The target is a glyoxalase-related protein domain-containing protein from Rubellimicrobium.

Target sequence: MIRLTDVGTTMTSHETARSREVLKTEARIWREQCQARGEPVTHGAALEAVARRHGFRDWNAACGLLPERDPAPLASGERVAGTYLGHPFEGVLVAATPLGAGQSRVTVLFDAPVNVTAGSPYAHLRQRVTATLDEDGTSPARTGNGEPHMRLRRA

Starting binder sequence: QLQQFLQQVQQKGLTKKQFYQIVIQFAEQQAQQGNQVLLWRDDNEESDPEKEKWDLVNPVVSIQEVDGRKRIDIDLTIKNGEQVLLRIIQ

The two are predicted to dock like this:
Amino acid sequence: MIRLTDVGTTMTSHETARSREVLKTEARIWREQCQARGEPVTHGAALEAVARRHGFRDWNAACGLLPERDPAPLASGERVAGTYLGHPFEGVLVAATPLGAGQSRVTVLFDAPVNVTAGSPYAHLRQRVTATLDEDGTSPARTGNGEPHMRLRRA
Amino acid sequence: QLQQFLQQVQQKGLTKKQFYQIVIQFAEQQAQQGNQVLLWRDDNEESDPEKEKWDLVNPVVSIQEVDGRKRIDIDLTIKNGEQVLLRIIQ
């Protein structure tokens, strides 16, 4: 799964952390808040509490499952692949702009033009397309058979 | 026919919808005459075609002979860099 505001995996129930770095930061902030209330906790206790809040058994389990740092967000120039109106493509991400609510506006330049014709007397070729994608790299817009207009992944 | 088409697409105040109606009508006319027609377009699926203006900057027409056939390329660029290429092979 790709989050185009910040590329990584998402797990739910509590906001699922994408890296150890994020959990360590959350633990530090929480510990500072506890100290401000007159209820100091140790660094280790803060890490254990944050790990459990995110659905891990303990901090050691979180470390075993999480990378040290978040994956880098998608950047201009990266190779991408997917489908557009049901047609496979490979190409380059020209731009990605966060829109909030987990959505991003992306512009993709396909390596080869995609003919999107259905019964047209001439070829309709698309090679550079701008669309909104959700966290999964999937457009909300659907074709008549329910497929997303675009599915995008890092290639 | 080409000059009339170029006059139509250079009208000021065309919406994106009106622009594409003119381009598609011309492409269909060329295809009905037996020409091979290709329409490349940059596309912004997020734009509102009834509100977005299609304000051409510098249409460019190129005519070449390729493999014994006349190839006419009509390059239509707007102010924001969005481009349409219409290729007619006679």

All structures and binding effects described here are computed predictions, not measurements.

The first variant, p.Leu39Ile, leaves predicted binding essentially unchanged. Position 39 lies in the binder's first strand, where either residue rests against target Tyr122 and forms backbone hydrogen bonds with target Ala123 and Leu125. Isoleucine also reaches target His124, while binder Asp43 loses its backbone pairing with target Arg128 and Thr130. These changes may offset each other, and the starting design remains the baseline.

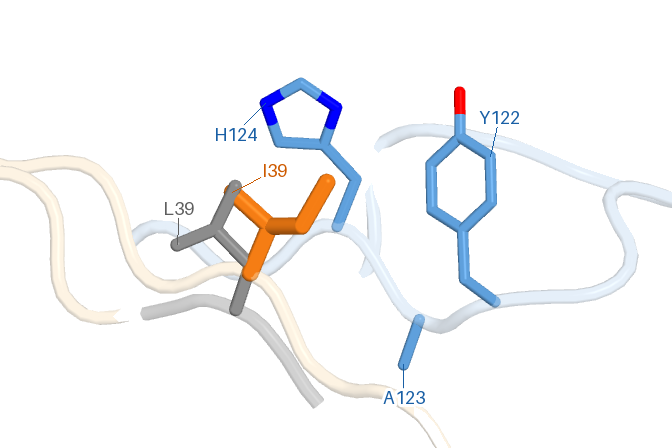
The p.Leu39Ile substitution beside target Tyr122, Ala123 and His124, with the old side chain gray, the new one orange and target residues blue. In every panel, a dashed line is a polar contact in that particular model; the text follows the consensus of the predictions, so the two can differ.

With p.Ala27Gln, predicted binding is weaker. Ala27, in the binder's second helix, sits against the ring of target Tyr122. The glutamine variant cannot be placed reliably on the target, so its contacts are unknown, but a long polar side chain may fit poorly where a methyl group sufficed.

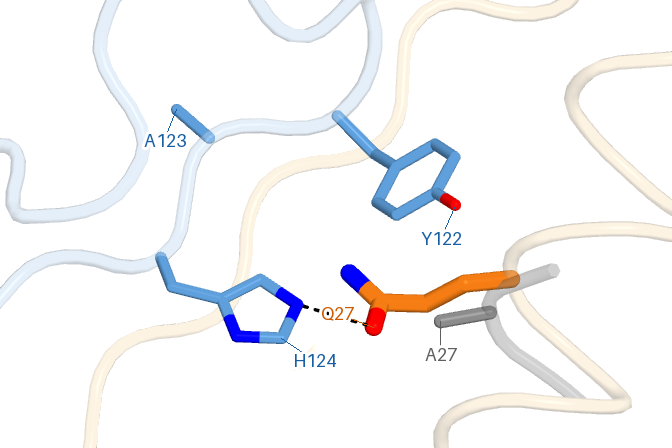
The p.Ala27Gln substitution with target Tyr122, Ala123 and His124.

At the same position, p.Ala27Val makes little difference to predicted binding. Valine preserves the contact with target Tyr122, although neighboring binder Glu28 loses its own. A compact nonpolar group appears tolerable here, but alanine stays.

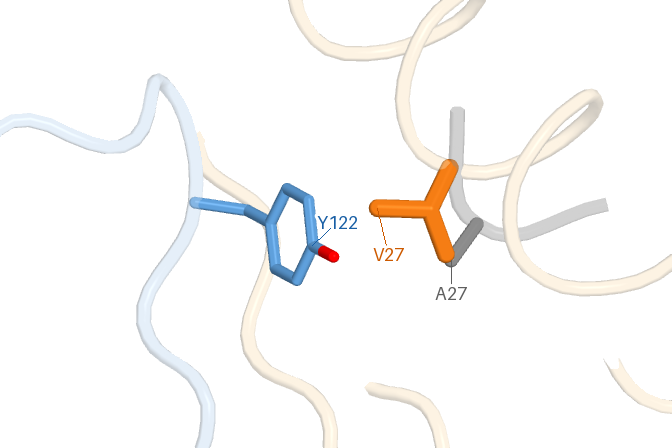
The p.Ala27Val substitution next to target Tyr122.

The substitution p.Asn44Gln is predicted to impair binding. Asn44, at the end of the binder's first strand, lies against target Thr130. Glutamine carries the same amide one carbon farther out, which might spoil the fit, though the variant's binding arrangement is too uncertain to tell.

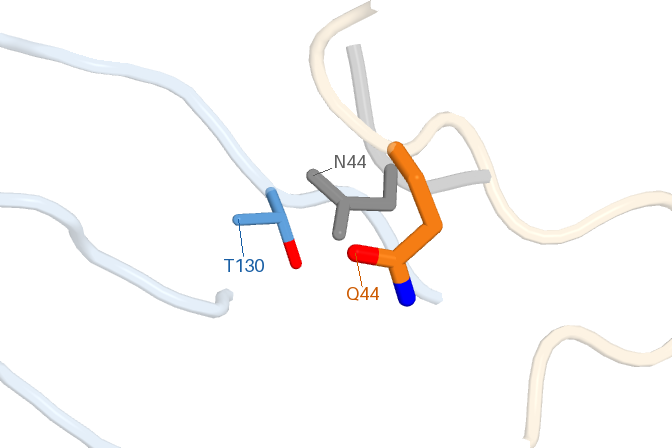
The p.Asn44Gln substitution next to target Thr130.

Predicted binding holds about steady with p.Leu38Met. In the binder strand, leucine rests on target Leu125, whereas flexible methionine only grazes that residue and target Ala123. A new salt bridge between binder Glu46 and target Arg105 may compensate for the looser fit. The baseline keeps leucine.

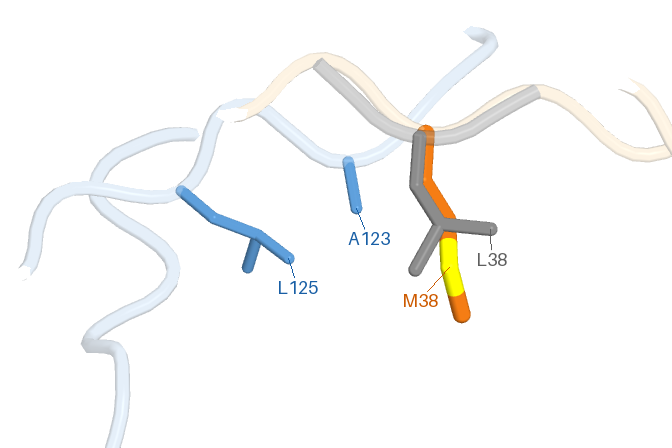
The p.Leu38Met substitution with target Ala123 and Leu125.

For p.Arg41Asp, predicted binding is much stronger. The original arginine in the binder strand puts a positive charge close to another, on target Arg126. Aspartate turns that pairing into a salt bridge, contacts and hydrogen bonds to target His124, and preserves the backbone bond to target Leu125. Replacing repulsion with attraction probably explains the gain, even though binder Asp42 loses its salt bridge to target Arg128. This variant becomes the baseline.

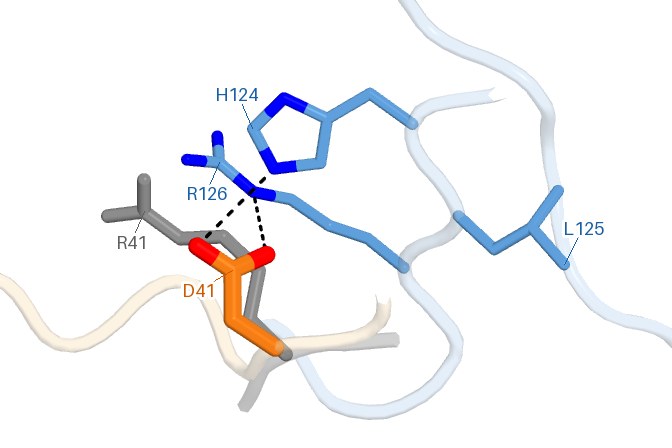
The p.Arg41Asp substitution with target His124, Leu125 and Arg126.

Back in the helix, p.Ala27Lys is predicted to impair binding severely. Alanine's small contact with target Tyr122 gives way to a long, charged side chain, and no dependable model of the complex emerges. As with glutamine, length and polarity are plausible causes.

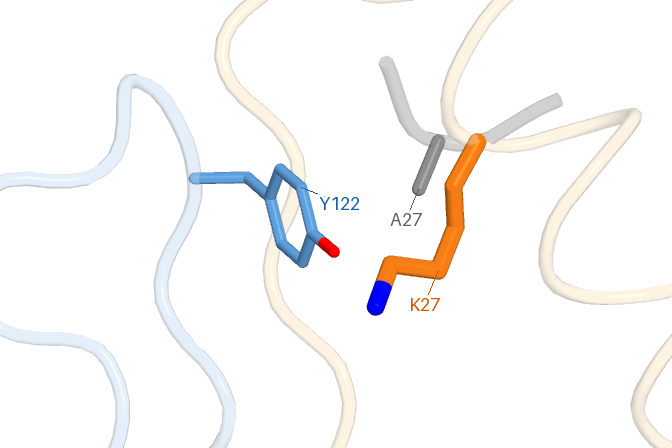
The p.Ala27Lys substitution next to target Tyr122.

The variant p.Ala27Leu has weaker predicted binding than the baseline. Leucine still meets target Tyr122, while binder Glu28 no longer does. Valine caused that same loss without a penalty, so it is unlikely to be the whole explanation. Taken together, the substitutions at position 27 suggest limited room, even for a nonpolar group.

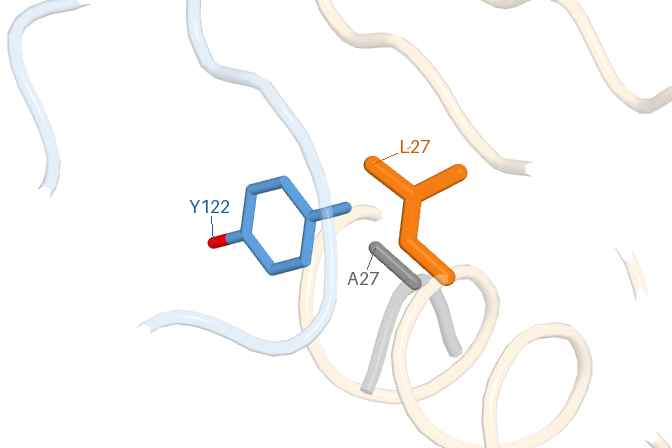
The p.Ala27Leu substitution next to target Tyr122.

Introducing p.Asp42Tyr makes predicted binding far weaker. Both side chains lie against target Arg128 from the binder strand, so the contacts do not explain the drop. Negative charge near the arginine may matter even without a salt bridge, or the ring may be too bulky.

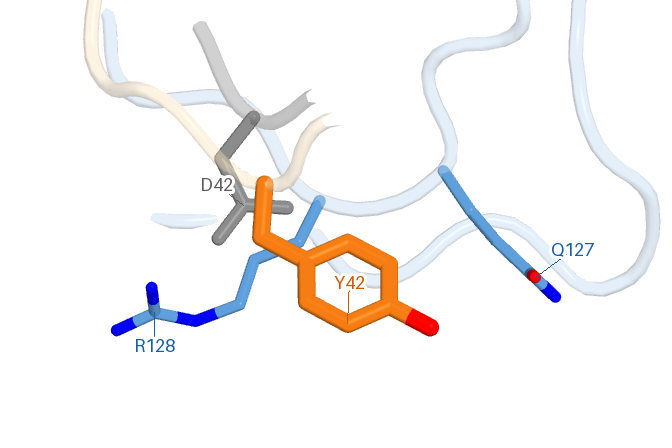
The p.Asp42Tyr substitution with target Gln127 and Arg128.

Next, p.Ile24Val is predicted to improve binding. This position in the binder's second helix touches target Tyr122 before and after the substitution, and the contacts offer no clear reason for the gain. Removing one carbon may let the helix settle more comfortably around the ring. Val24 joins Asp41 in the baseline.

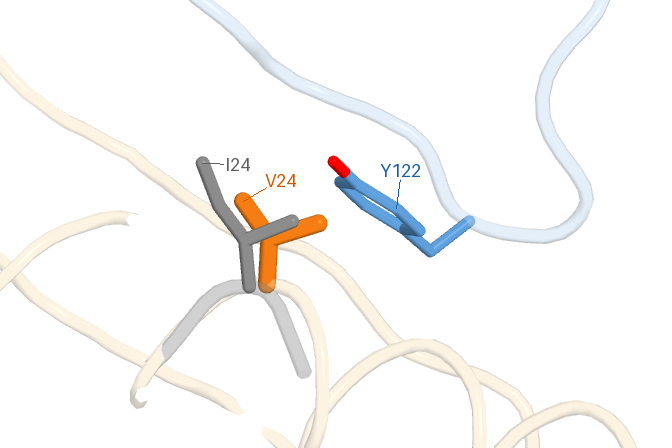
The p.Ile24Val substitution next to target Tyr122.

Predicted binding is much weaker with p.Leu39Phe. Phenylalanine retains leucine's contacts with target Tyr122 and His124 and the backbone bonds along the strand. However, adjacent binder Trp40 loses touch with target Pro113 and Gln127. Since isoleucine was tolerated, the larger, rigid ring may be disturbing the local fit.

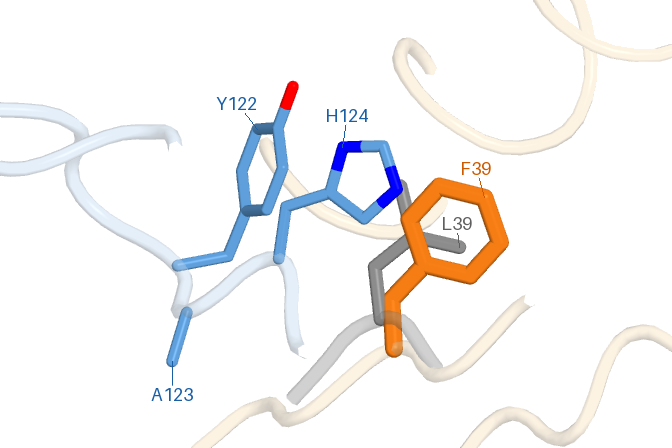
The p.Leu39Phe substitution with target Tyr122, Ala123 and His124.

The substitution p.Asp43Glu weakens predicted binding. In the binder strand, Asp43 forms a salt bridge with target Arg126, hydrogen bonds to target Tyr84 and touches target Val129. Glutamate keeps the salt bridge and the backbone pairing but loses Tyr84 and Val129, while binder Glu45 gives up its salt bridge to target Arg105. Which change matters is unclear, but preserving the charge is evidently not enough.

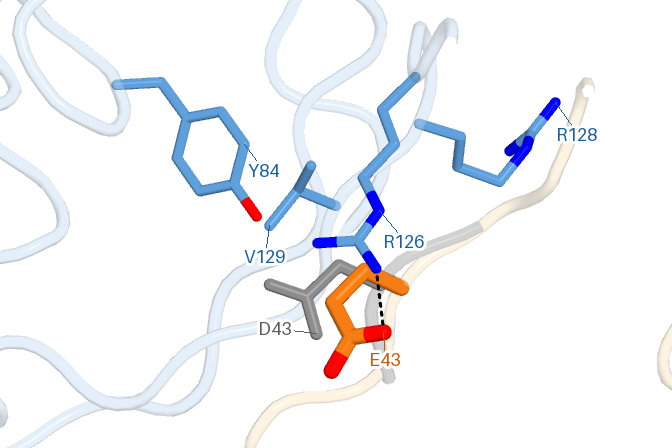
The p.Asp43Glu substitution with target Tyr84, Arg126, Arg128 and Val129.

With p.Trp40Val, the prediction is for weaker binding. The broad tryptophan ring extends from the binder strand across target Pro113, Leu125 and Gln127, whereas valine only brushes Leu125. The smaller covered surface is a likely cause, although the salt bridge from binder Glu45 to target Arg105 also disappears.

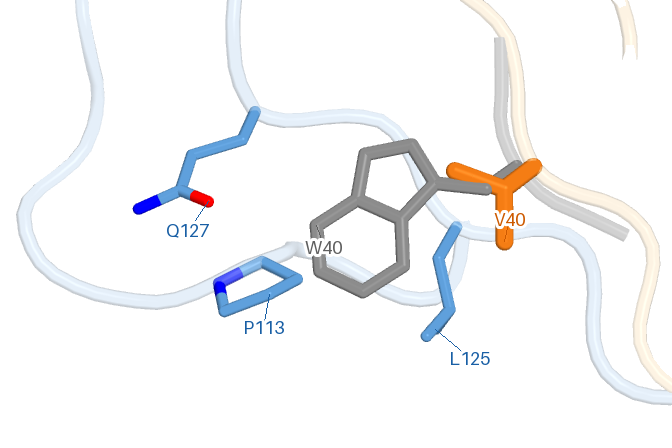
The p.Trp40Val substitution with target Pro113, Leu125 and Gln127.

The variant p.Tyr20Ile is predicted to impair binding. At this position in the binder's second helix, neither residue makes a lasting contact with the target. Yet contacts shift elsewhere: binder Trp40 loses target Gln127, and binder Asp41 no longer lies snugly against target Arg126. The effect is presumably indirect, perhaps through the way the helix supports the strand.

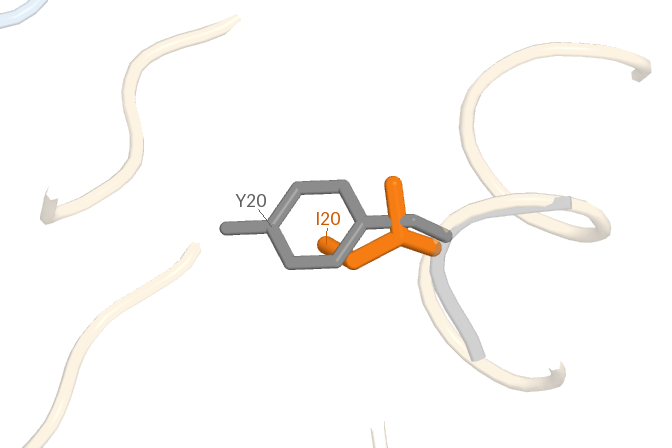
The p.Tyr20Ile substitution, with the old binder laid onto the new pose and no target residue near enough to draw.

Predicted binding is stronger with p.Asp43Tyr. Tyrosine gives up the salt bridge to target Arg126 and the contacts with target Tyr84 and Val129, but still lies against Arg126 and pairs its backbone with target Arg128 and Thr130. Binder Glu45 now hydrogen bonds to Tyr84, while binder Val24 loses contact with target Tyr122. Glutamate also lost Tyr84 and Val129, so the difference may lie in the ring, since aromatic groups can interact favorably with arginine. Tyr43 enters the baseline.

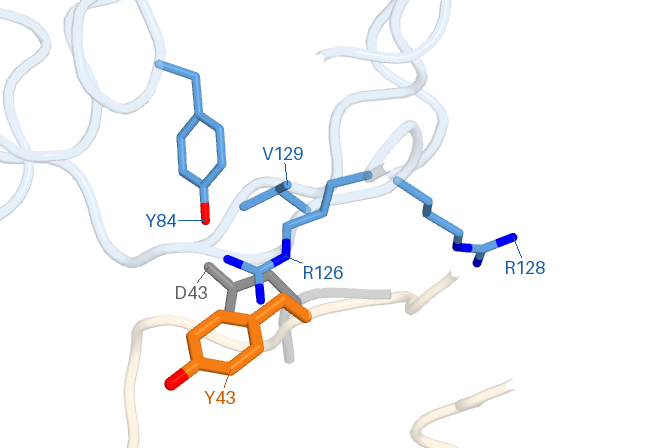
The p.Asp43Tyr substitution with target Tyr84, Arg126, Arg128 and Val129.

For p.Glu46Asp, predicted binding is about the same. From the binder loop after the strand, either acid forms a salt bridge with target Arg105, touches target Ala131 and hydrogen bonds to target Thr132. Both lengths seem able to reach these partners, and the baseline keeps glutamate.

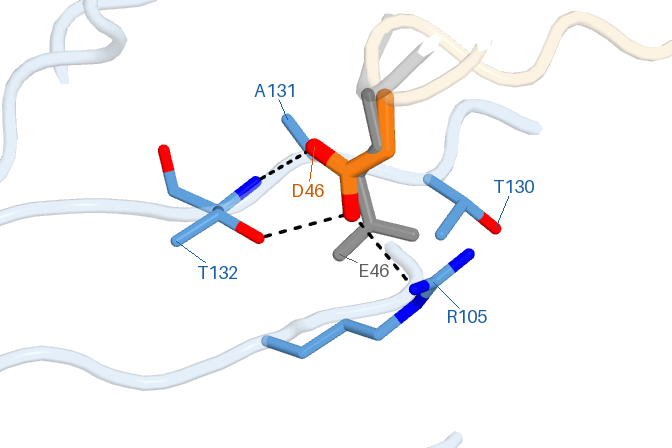
The p.Glu46Asp substitution with target Arg105, Thr130, Ala131 and Thr132.

The best design overall carries p.Ile24Val + p.Arg41Asp + p.Asp43Tyr. Its interface is modelled with confidence, and its predicted binding is much stronger than that of the starting design.

Final binder sequence: QLQQFLQQVQQKGLTKKQFYQIVVQFAEQQAQQGNQVLLWDDYNEESDPEKEKWDLVNPVVSIQEVDGRKRIDIDLTIKNGEQVLLRIIQ

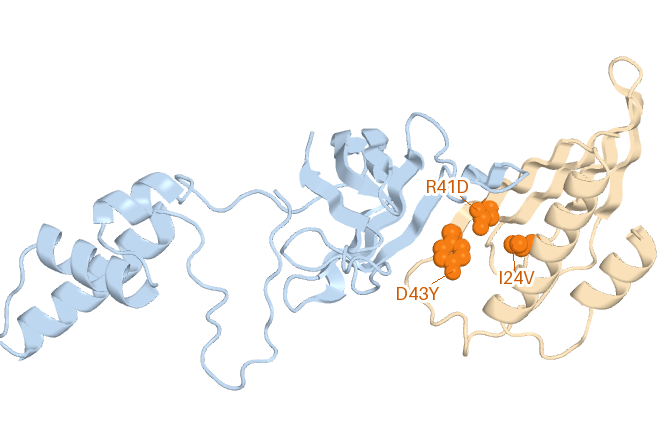
The whole final complex, with the target pale blue, the binder pale orange and the side chains that differ from the start as orange spheres.

For this target, the predictions favor a binder strand that pairs its backbone with target Ala123, Leu125, Arg128 and Thr130, alongside a helix that meets target Tyr122. Around that tyrosine, modest nonpolar side chains are preferred: valine at binder position 24, alanine or valine at 27, and leucine or isoleucine at 39. Position 40 does better with a broad ring beside target Leu125, while 38 accepts leucine or methionine.

Target Arg126 is best served by aspartate at binder position 41, the largest predicted gain, and tyrosine at 43. The predictions also favor keeping binder Asp42 beside target Arg128, Asn44 against target Thr130, and either acid at 46 for target Arg105 and Thr132. Binder Glu45, never varied, supplies hydrogen bonds to target Tyr84 and His149. The choices to avoid are positive charge at 41, long side chains at 27, aromatic rings at 39 or 42, lengthening Asp43 to glutamate or Asn44 to glutamine, and shrinking Trp40. Binder Tyr20 also appears worth keeping, even though it lies outside the direct contacts.